The target is an SRPBCC domain-containing protein from Desulfofustis sp., and the sequence used here may be a single domain of it.

Target sequence: MIKEFTLTLPLGLEQSYELVRKSGDQIMSWGAHRVTPEDYYLEWKQSFWSLSGTTLISVTLVAMSEGETKVTAMIHKPMQLFDPVGICYRVFSKLEKSIQKNLSQLGS

The site combines a helix with neighboring loops. The binder is a 124-residue nanobody, numbered sequentially along its chain rather than by an antibody scheme.

Starting design: QVQLVESGGGLVQAGGSLRLSCAASERLSSNYRMGWFRQAPGKEREFVAAIGLFLGTTDYADSVKGRFTISRDNNKNTISLQMNSLKPEDTAVYYCAAGKSGRRYRRPESYDHWGQGTQVTVSS

A model of the two together, with the target as the first chain:
Amino acid sequence: MIKEFTLTLPLGLEQSYELVRKSGDQIMSWGAHRVTPEDYYLEWKQSFWSLSGTTLISVTLVAMSEGETKVTAMIHKPMQLFDPVGICYRVFSKLEKSIQKNLSQLGS
Amino acid sequence: QVQLVESGGGLVQAGGSLRLSCAASERLSSNYRMGWFRQAPGKEREFVAAIGLFLGTTDYADSVKGRFTISRDNNKNTISLQMNSLKPEDTAVYYCAAGKSGRRYRRPESYDHWGQGTQVTVSS
């Protein structure tokens, strides 16, 4: 199962890449996953000690304008066909909250 | 026009250290990334390290990870590359680069400004 989520940052592509990378790397349950390096593309795995599958979080960043970047997150749960409690949304929400926290600290 | 000037290259024994510096002729905005590339004779220019000018996020080629450290001096439009545990295969001309392209930052094509290069030679 793959769920897509998007958000827009009021930052250029390079700034947005640095912010999103920092934000995801700060999530304690997430480990960076860099199997094949691609530019403006980030992956994490959510750590999980139970028998359920690993969640993969991949993010692609694309400039919409010089000061605006689209962030597309894909949450992948390969052994799950159905998400009755919105687990993928909750995984994305961790990233979104981390991004918003770091973004607000730049503005103060 | 931004000009980049590298310094700190030279001859060093294997296992030794060198510190490269790159000075930009003017302050680059936080929309820029700066980095180091290297080119050995008969090879294509390859990515070594990069640093973002917004949050200082660093990236390294696998071949140098743990041995090289890129850093930025915020008071002097300068980046540095500390190279430790040098090996003969690190022998190359090292180039400083800067760019703000929305393209692949490990690719030389994504950089708009280049230095003239500094030679690093590591002898056995």

At the start, the binder's CDR2 lies along the target helix around Glu18. CDR1 reaches the target's Glu14 and Gln15, and CDR3 meets the loop around Asp39. All structures and outcomes here come from computation, and none has been measured in an experiment.

## Variant 1: Phe54Leu

The binder's Phe54, in CDR2, rests against the target's Gln15, Glu18 and Leu106, and makes a backbone hydrogen bond with Glu18. What happens with leucine in its place?

Result: The calculation strongly disfavors the mutation and yields no reliable binding pose. Leucine is still hydrophobic, but probably cannot cover the same surface as the broad, flat ring.

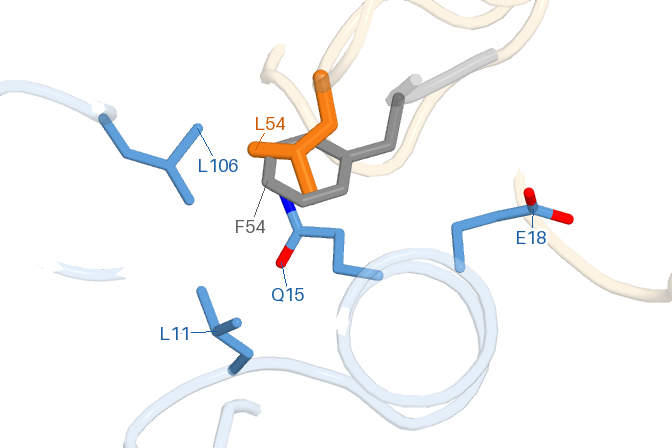
Phe54Leu is shown with the old side chain in gray, the new one in orange, and the target's Leu11, Gln15, Glu18 and Leu106 in blue. Dashes in these pictures mark polar contacts in a single prediction; the description keeps to bonds found in a majority of the models.

## Variant 2: Leu55Asn

Next door, the binder's Leu55 nestles against the target's Glu18, Leu19 and Lys22, with a backbone hydrogen bond to Glu18. How does asparagine fare here?

Result: It is predicted to impair binding severely, and the complex cannot be modelled with confidence. A polar amide is likely a poor partner for Leu19 and the hydrocarbon stem of Lys22.

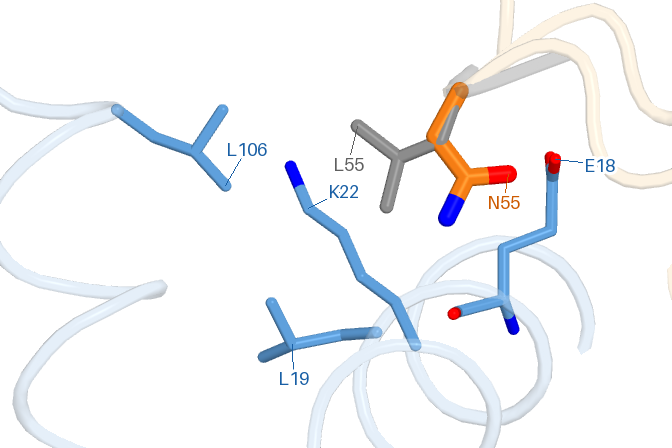
Leu55Asn is laid onto the earlier design's pose, beside the target's Glu18, Leu19, Lys22 and Leu106.

## Variant 3: Phe54Ile

Isoleucine is nonpolar and branches close to the backbone. What does it do in place of the binder's Phe54, against the target's Gln15, Glu18 and Leu106?

Result: This variant is heavily disfavored, with no dependable pose. Together with the leucine result, it suggests that hydrophobicity is not enough without the ring's size and shape.

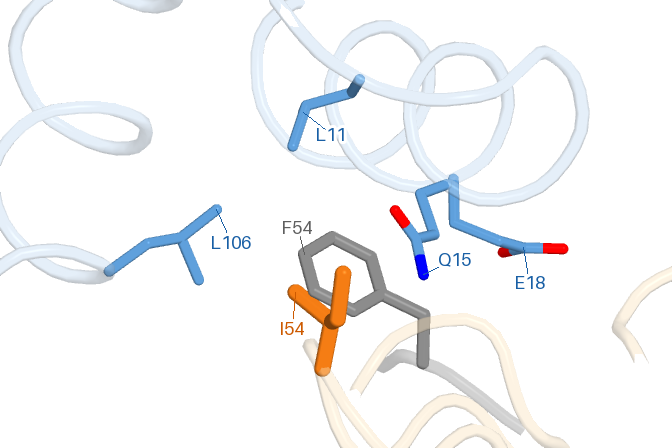
Phe54Ile is shown with the target's Leu11, Gln15, Glu18 and Leu106.

## Variant 4: Leu55Lys

Lysine offers a long carbon chain with a positive tip. How does it compare with the binder's Leu55, which touches the target's Glu18, Leu19 and Lys22?

Result: Predicted binding is far poorer, and the binder's placement becomes uncertain. Repulsion from Lys22 may contribute, but the simpler inference, which also covers asparagine, is that this patch prefers a nonpolar partner.

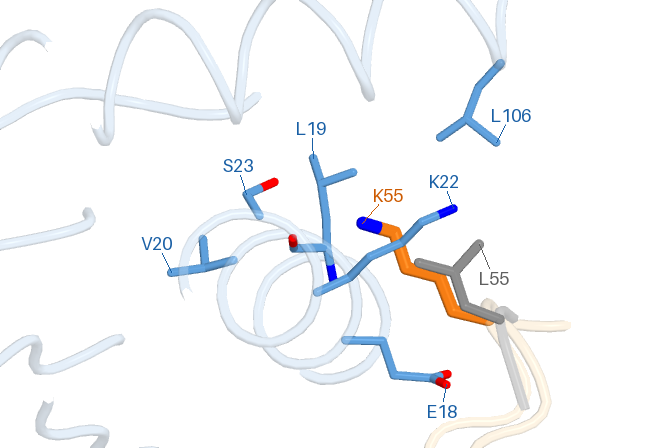
Leu55Lys is superimposed on the earlier design's pose, near the target's Glu18, Leu19, Lys22 and Leu106.

## Variant 5: Asp59Asn

The binder's Asp59, in CDR2, forms a salt bridge with the target's Arg21. What follows from keeping its shape but removing its charge?

Result: The mutation is predicted to impair binding. Asn59 hydrogen-bonds to Arg21, while the binder's Tyr105 loses its hydrogen bond and packing with the target's Tyr17. Either change could matter in this pose, so the outcome does not establish that position 59 needs a charge.

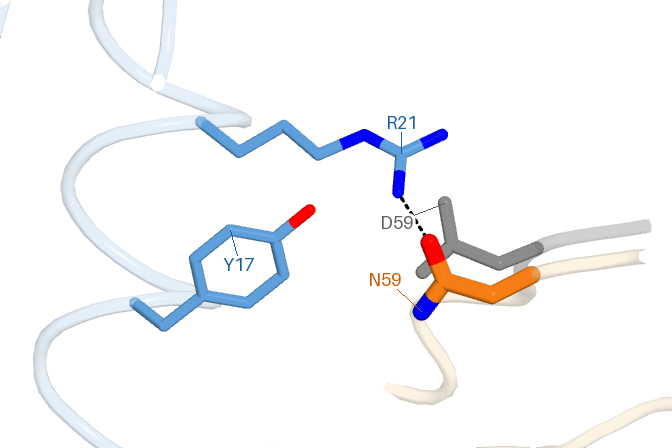
Asp59Asn is shown with the target's Tyr17 and Arg21.

## Variant 6: Ser101Asn

The binder's Ser101, in CDR3, has no consistent contact with the target. What does a somewhat larger polar residue do here?

Result: The calculation favors it, and Ser101Asn is carried forward in the best design so far. Asn101 only brushes the target's Leu13, Glu14 and Glu66. Such faint contacts do not explain the gain, which may come from a change in how the loop sits.

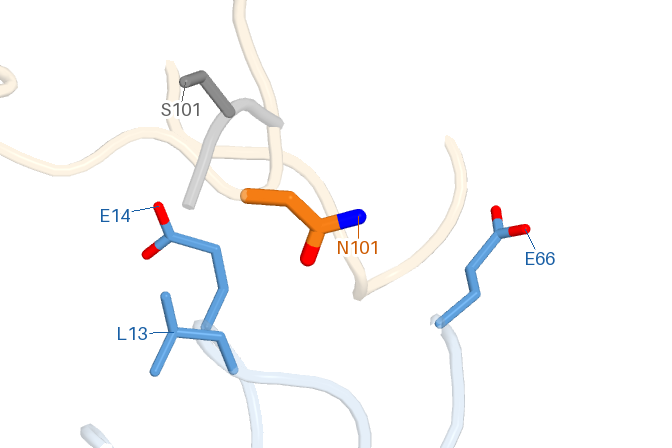
Ser101Asn is shown with the target's Leu13, Glu14 and Glu66.

## Variant 7: Arg106Leu

In the best design so far, the binder's Arg106, in CDR3, lies against the target's Glu38 and forms a salt bridge with it. What is the effect of a shorter, uncharged leucine?

Result: Predicted binding improves greatly, and Arg106Leu joins Ser101Asn in the best design so far. The new leucine merely grazes the target's Val35, but the pose shifts. The binder's Asn31 now meets the target's Glu14, Phe54 reaches Leu11, and Asp59 gains a salt bridge to Arg34. Salt bridges from the binder's Arg33 to Glu14 and Lys100 to Glu66 disappear. The benefit probably comes from the new overall fit more than from leucine's own contact.

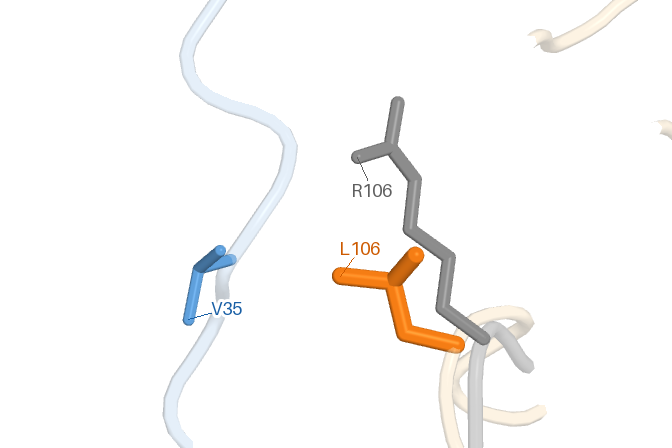
Arg106Leu is shown near the target's Val35, with the old binder laid onto the new pose.

## Variant 8: Lys100Ile

The binder's Lys100, in CDR3, now leans on the target's Glu14. How does uncharged isoleucine compare?

Result: The calculation is essentially indifferent, and the mutation is not kept. Ile100 also leans on Glu14, suggesting that this contact needs no positive charge. Elsewhere, the target's Arg34 trades its salt bridge with the binder's Asp59 for one with Asp62, and gains a backbone hydrogen bond with Tyr60.

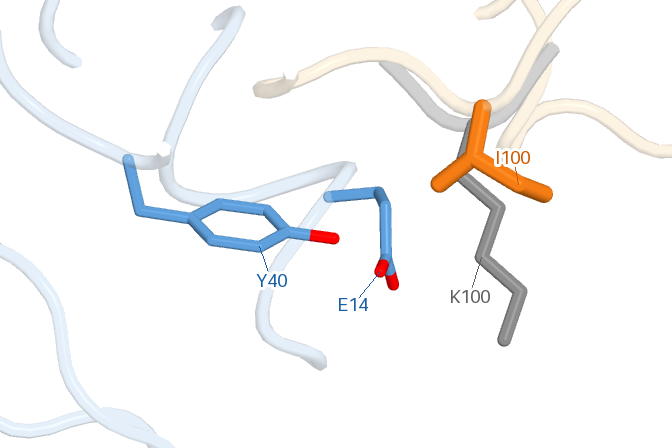
Lys100Ile is shown with the target's Glu14 and Tyr40.

## Variant 9: Leu53Tyr

The binder's Leu53, in CDR2, makes only glancing contact with the target's Glu18. What happens with a bulkier tyrosine?

Result: Tyrosine is disfavored by the calculation. It makes no more contact with Glu18 than leucine does, and the binder's Asn101 loses the packing it has in this pose against the target's Tyr17. The ring may disturb the neighboring CDR3 while adding nothing of its own.

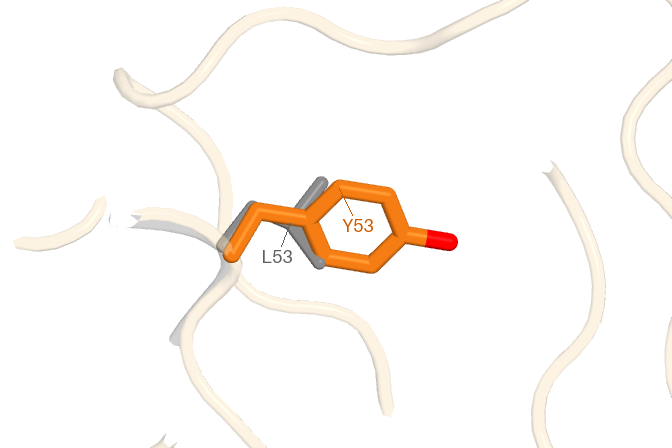
Leu53Tyr is shown alone, as no target residue is close enough to be drawn.

## Variant 10: Gly102Arg

The binder's Gly102, in CDR3, shares a backbone-to-backbone hydrogen bond with the target's Tyr40. What does adding an arginine side chain do?

Result: The mutation is predicted to impair binding sharply. Arg102 still has a backbone hydrogen bond with Tyr40, but the pose moves. The binder's Arg33 regains its salt bridge to the target's Glu14, while Asn31 and Lys100 leave Glu14 and Asn101 leaves Tyr17. Glycine's small size or flexibility probably lets the loop approach closely.

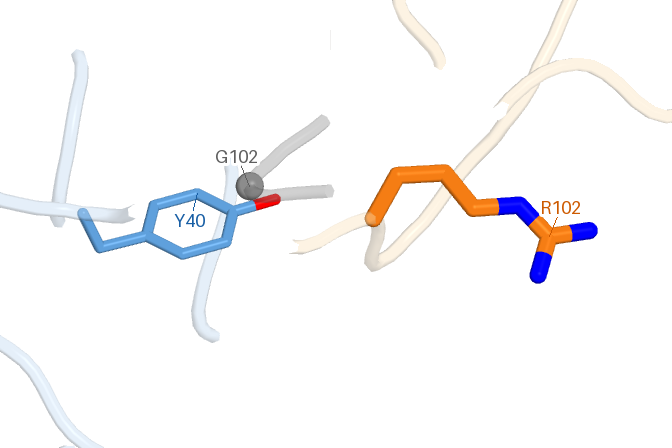
Gly102Arg is shown by the target's Tyr40, with the old binder laid onto the new pose.

## Variant 11: Tyr105Leu

In the best design so far, the binder's Tyr105, in CDR3, rests against the target's Arg34. How does leucine fare there?

Result: Predicted binding hardly changes, so tyrosine stays. Leu105 also rests against Arg34, which suggests that this contact needs neither the ring nor its hydroxyl.

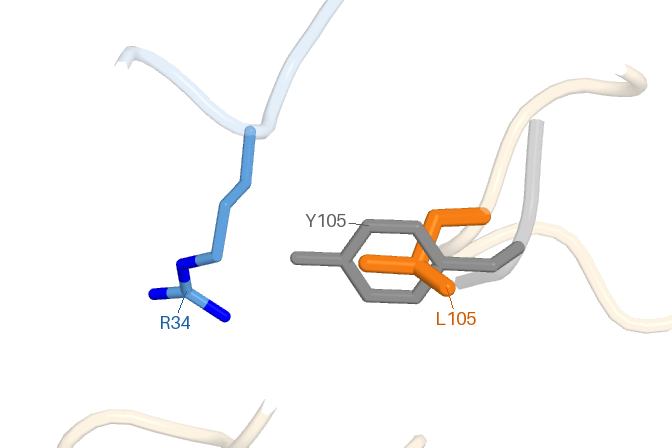
Tyr105Leu is shown with the target's Arg34.

## Variant 12: Phe54His

The binder's Phe54 now touches the target's Leu11 as well as Gln15, Glu18 and Leu106, and retains its backbone hydrogen bond with Glu18. What happens with histidine, another aromatic ring?

Result: The calculation strongly disfavors histidine and finds no trustworthy pose. This ring is smaller and more polar, and likely suits the two target leucines poorly. All three replacements point to a need for a ring that is both large and nonpolar.

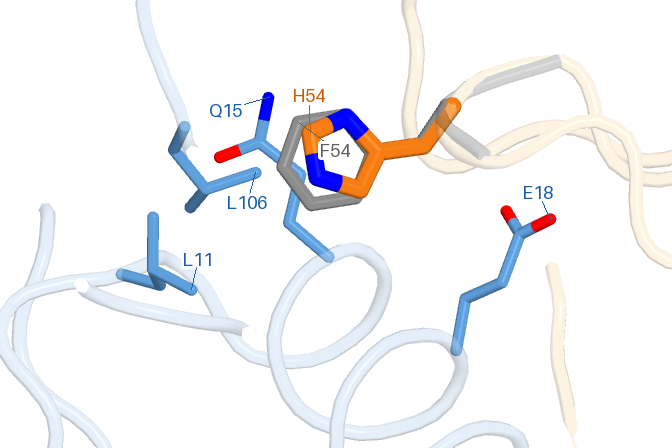
Phe54His is laid onto the earlier design's pose, among the target's Leu11, Gln15, Glu18 and Leu106.

## Variant 13: Asp59Ala

The binder's Asp59 forms salt bridges with the target's Arg21 and Arg34. What is the effect of trimming it to alanine?

Result: The prediction is about the same, and aspartate is retained. Ala59 only skims Arg21. The binder's Tyr105 leaves Arg34 to pack and hydrogen-bond with the target's His33, and the binder's Leu106 settles against Val35. These contacts may offset the lost salt bridges. Asp59Asn was tested before the pose shifted, so the importance of this position may depend on its surroundings.

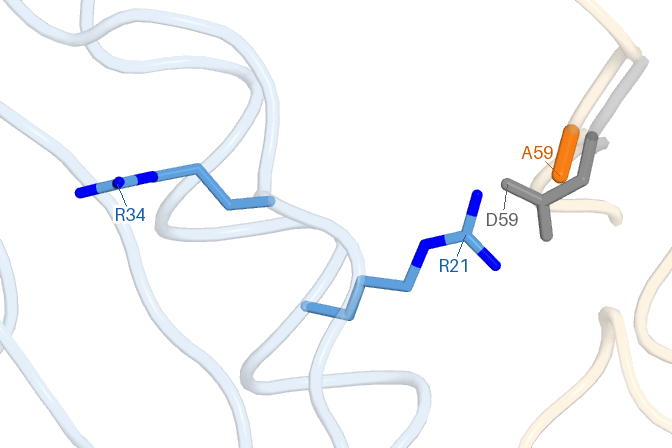
Asp59Ala is shown with the target's Arg21 and Arg34.

## Variant 14: Asn31Thr

The binder's Asn31, in CDR1, sits against the target's Glu14. How does threonine compare?

Result: The calculation has no clear preference, and the best design so far stands. Thr31 keeps the Glu14 contact, so either small polar residue seems adequate.

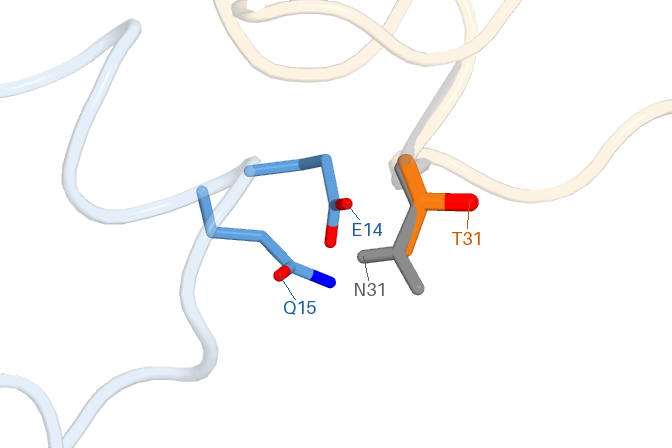
Asn31Thr is shown with the target's Glu14 and Gln15.

## Variant 15: Thr57Ile

The binder's Thr57, in CDR2, touches the target's Glu18 and makes both side-chain and backbone hydrogen bonds with it. What follows from swapping in isoleucine, which has no hydroxyl?

Result: The exchange is roughly neutral for predicted binding and is not adopted. Ile57 keeps the backbone bond and lies against Glu18, Arg21 and Lys22. The wider packing plausibly makes up for the lost side-chain bond.

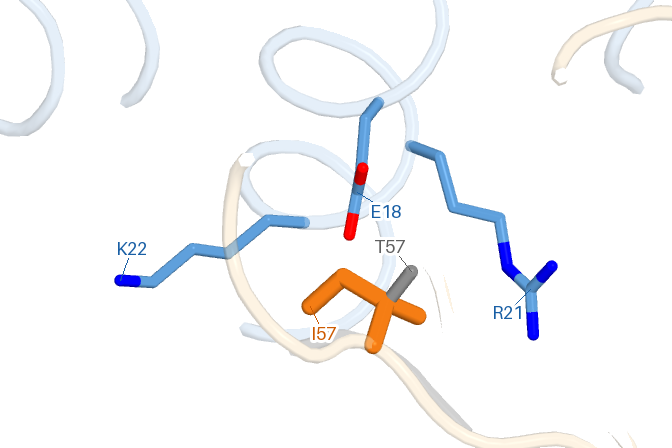
Thr57Ile is shown with the target's Glu18, Arg21 and Lys22.

## Variant 16: Asn101Thr

In the best design so far, the binder's Asn101 lies against the target's Tyr17 and hydrogen-bonds to Glu18. What does threonine do here?

Result: The two designs come out about level, so asparagine remains. Thr101 touches Glu18 and makes a backbone hydrogen bond with Glu14, as does the binder's Gly102. One set of contacts appears to substitute for the other.

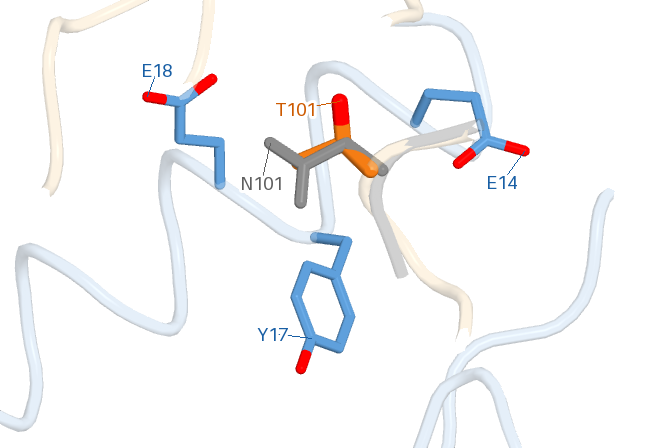
Asn101Thr is shown with the target's Glu14, Tyr17 and Glu18.

## The best design and what the target wants

The best design overall is Ser101Asn + Arg106Leu. The calculation favors it strongly over the start and models its interface with confidence.

Final design: QVQLVESGGGLVQAGGSLRLSCAASERLSSNYRMGWFRQAPGKEREFVAAIGLFLGTTDYADSVKGRFTISRDNNKNTISLQMNSLKPEDTAVYYCAAGKNGRRYLRPESYDHWGQGTQVTVSS

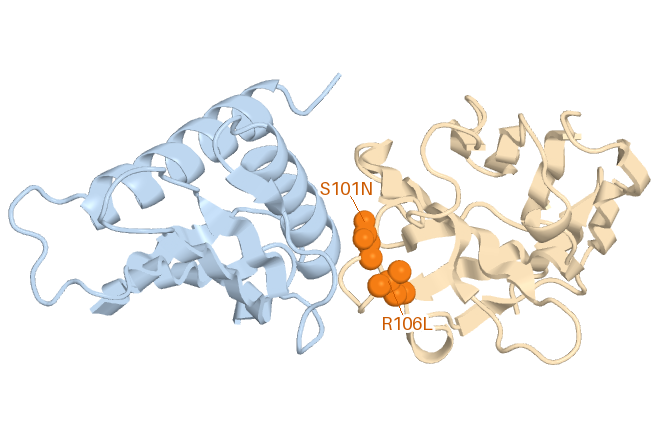
The final complex is shown with the target in pale blue, the binder in pale orange and the side chains that differ from the start as orange spheres.

The predictions favor a CDR2 held against the target helix, with binder residues 54 to 57 making backbone hydrogen bonds with Glu18. Position 54 wants a large nonpolar ring facing the target's Leu11 and Leu106, and position 55 a hydrophobic side chain against Leu19 and Lys22.

In CDR3, the predictions favor asparagine or threonine at 101, glycine at 102 beside the target's Tyr40, and leucine over arginine at 106. The binder's Arg103 and Arg104 form salt bridges with the target's Asp39, though no variant tests them. In the final pose, binder positions 31, 57, 59, 100 and 105 each tolerate the replacement tried.

The calculation argues against smaller or more polar residues at 54, polar or charged ones at 55, and added bulk at 53 or 102. Asparagine at 59 is also disfavored in the starting pose. Salt bridges alone are a poor guide here, since the largest predicted gain comes from giving one up as the binder settles into a different fit.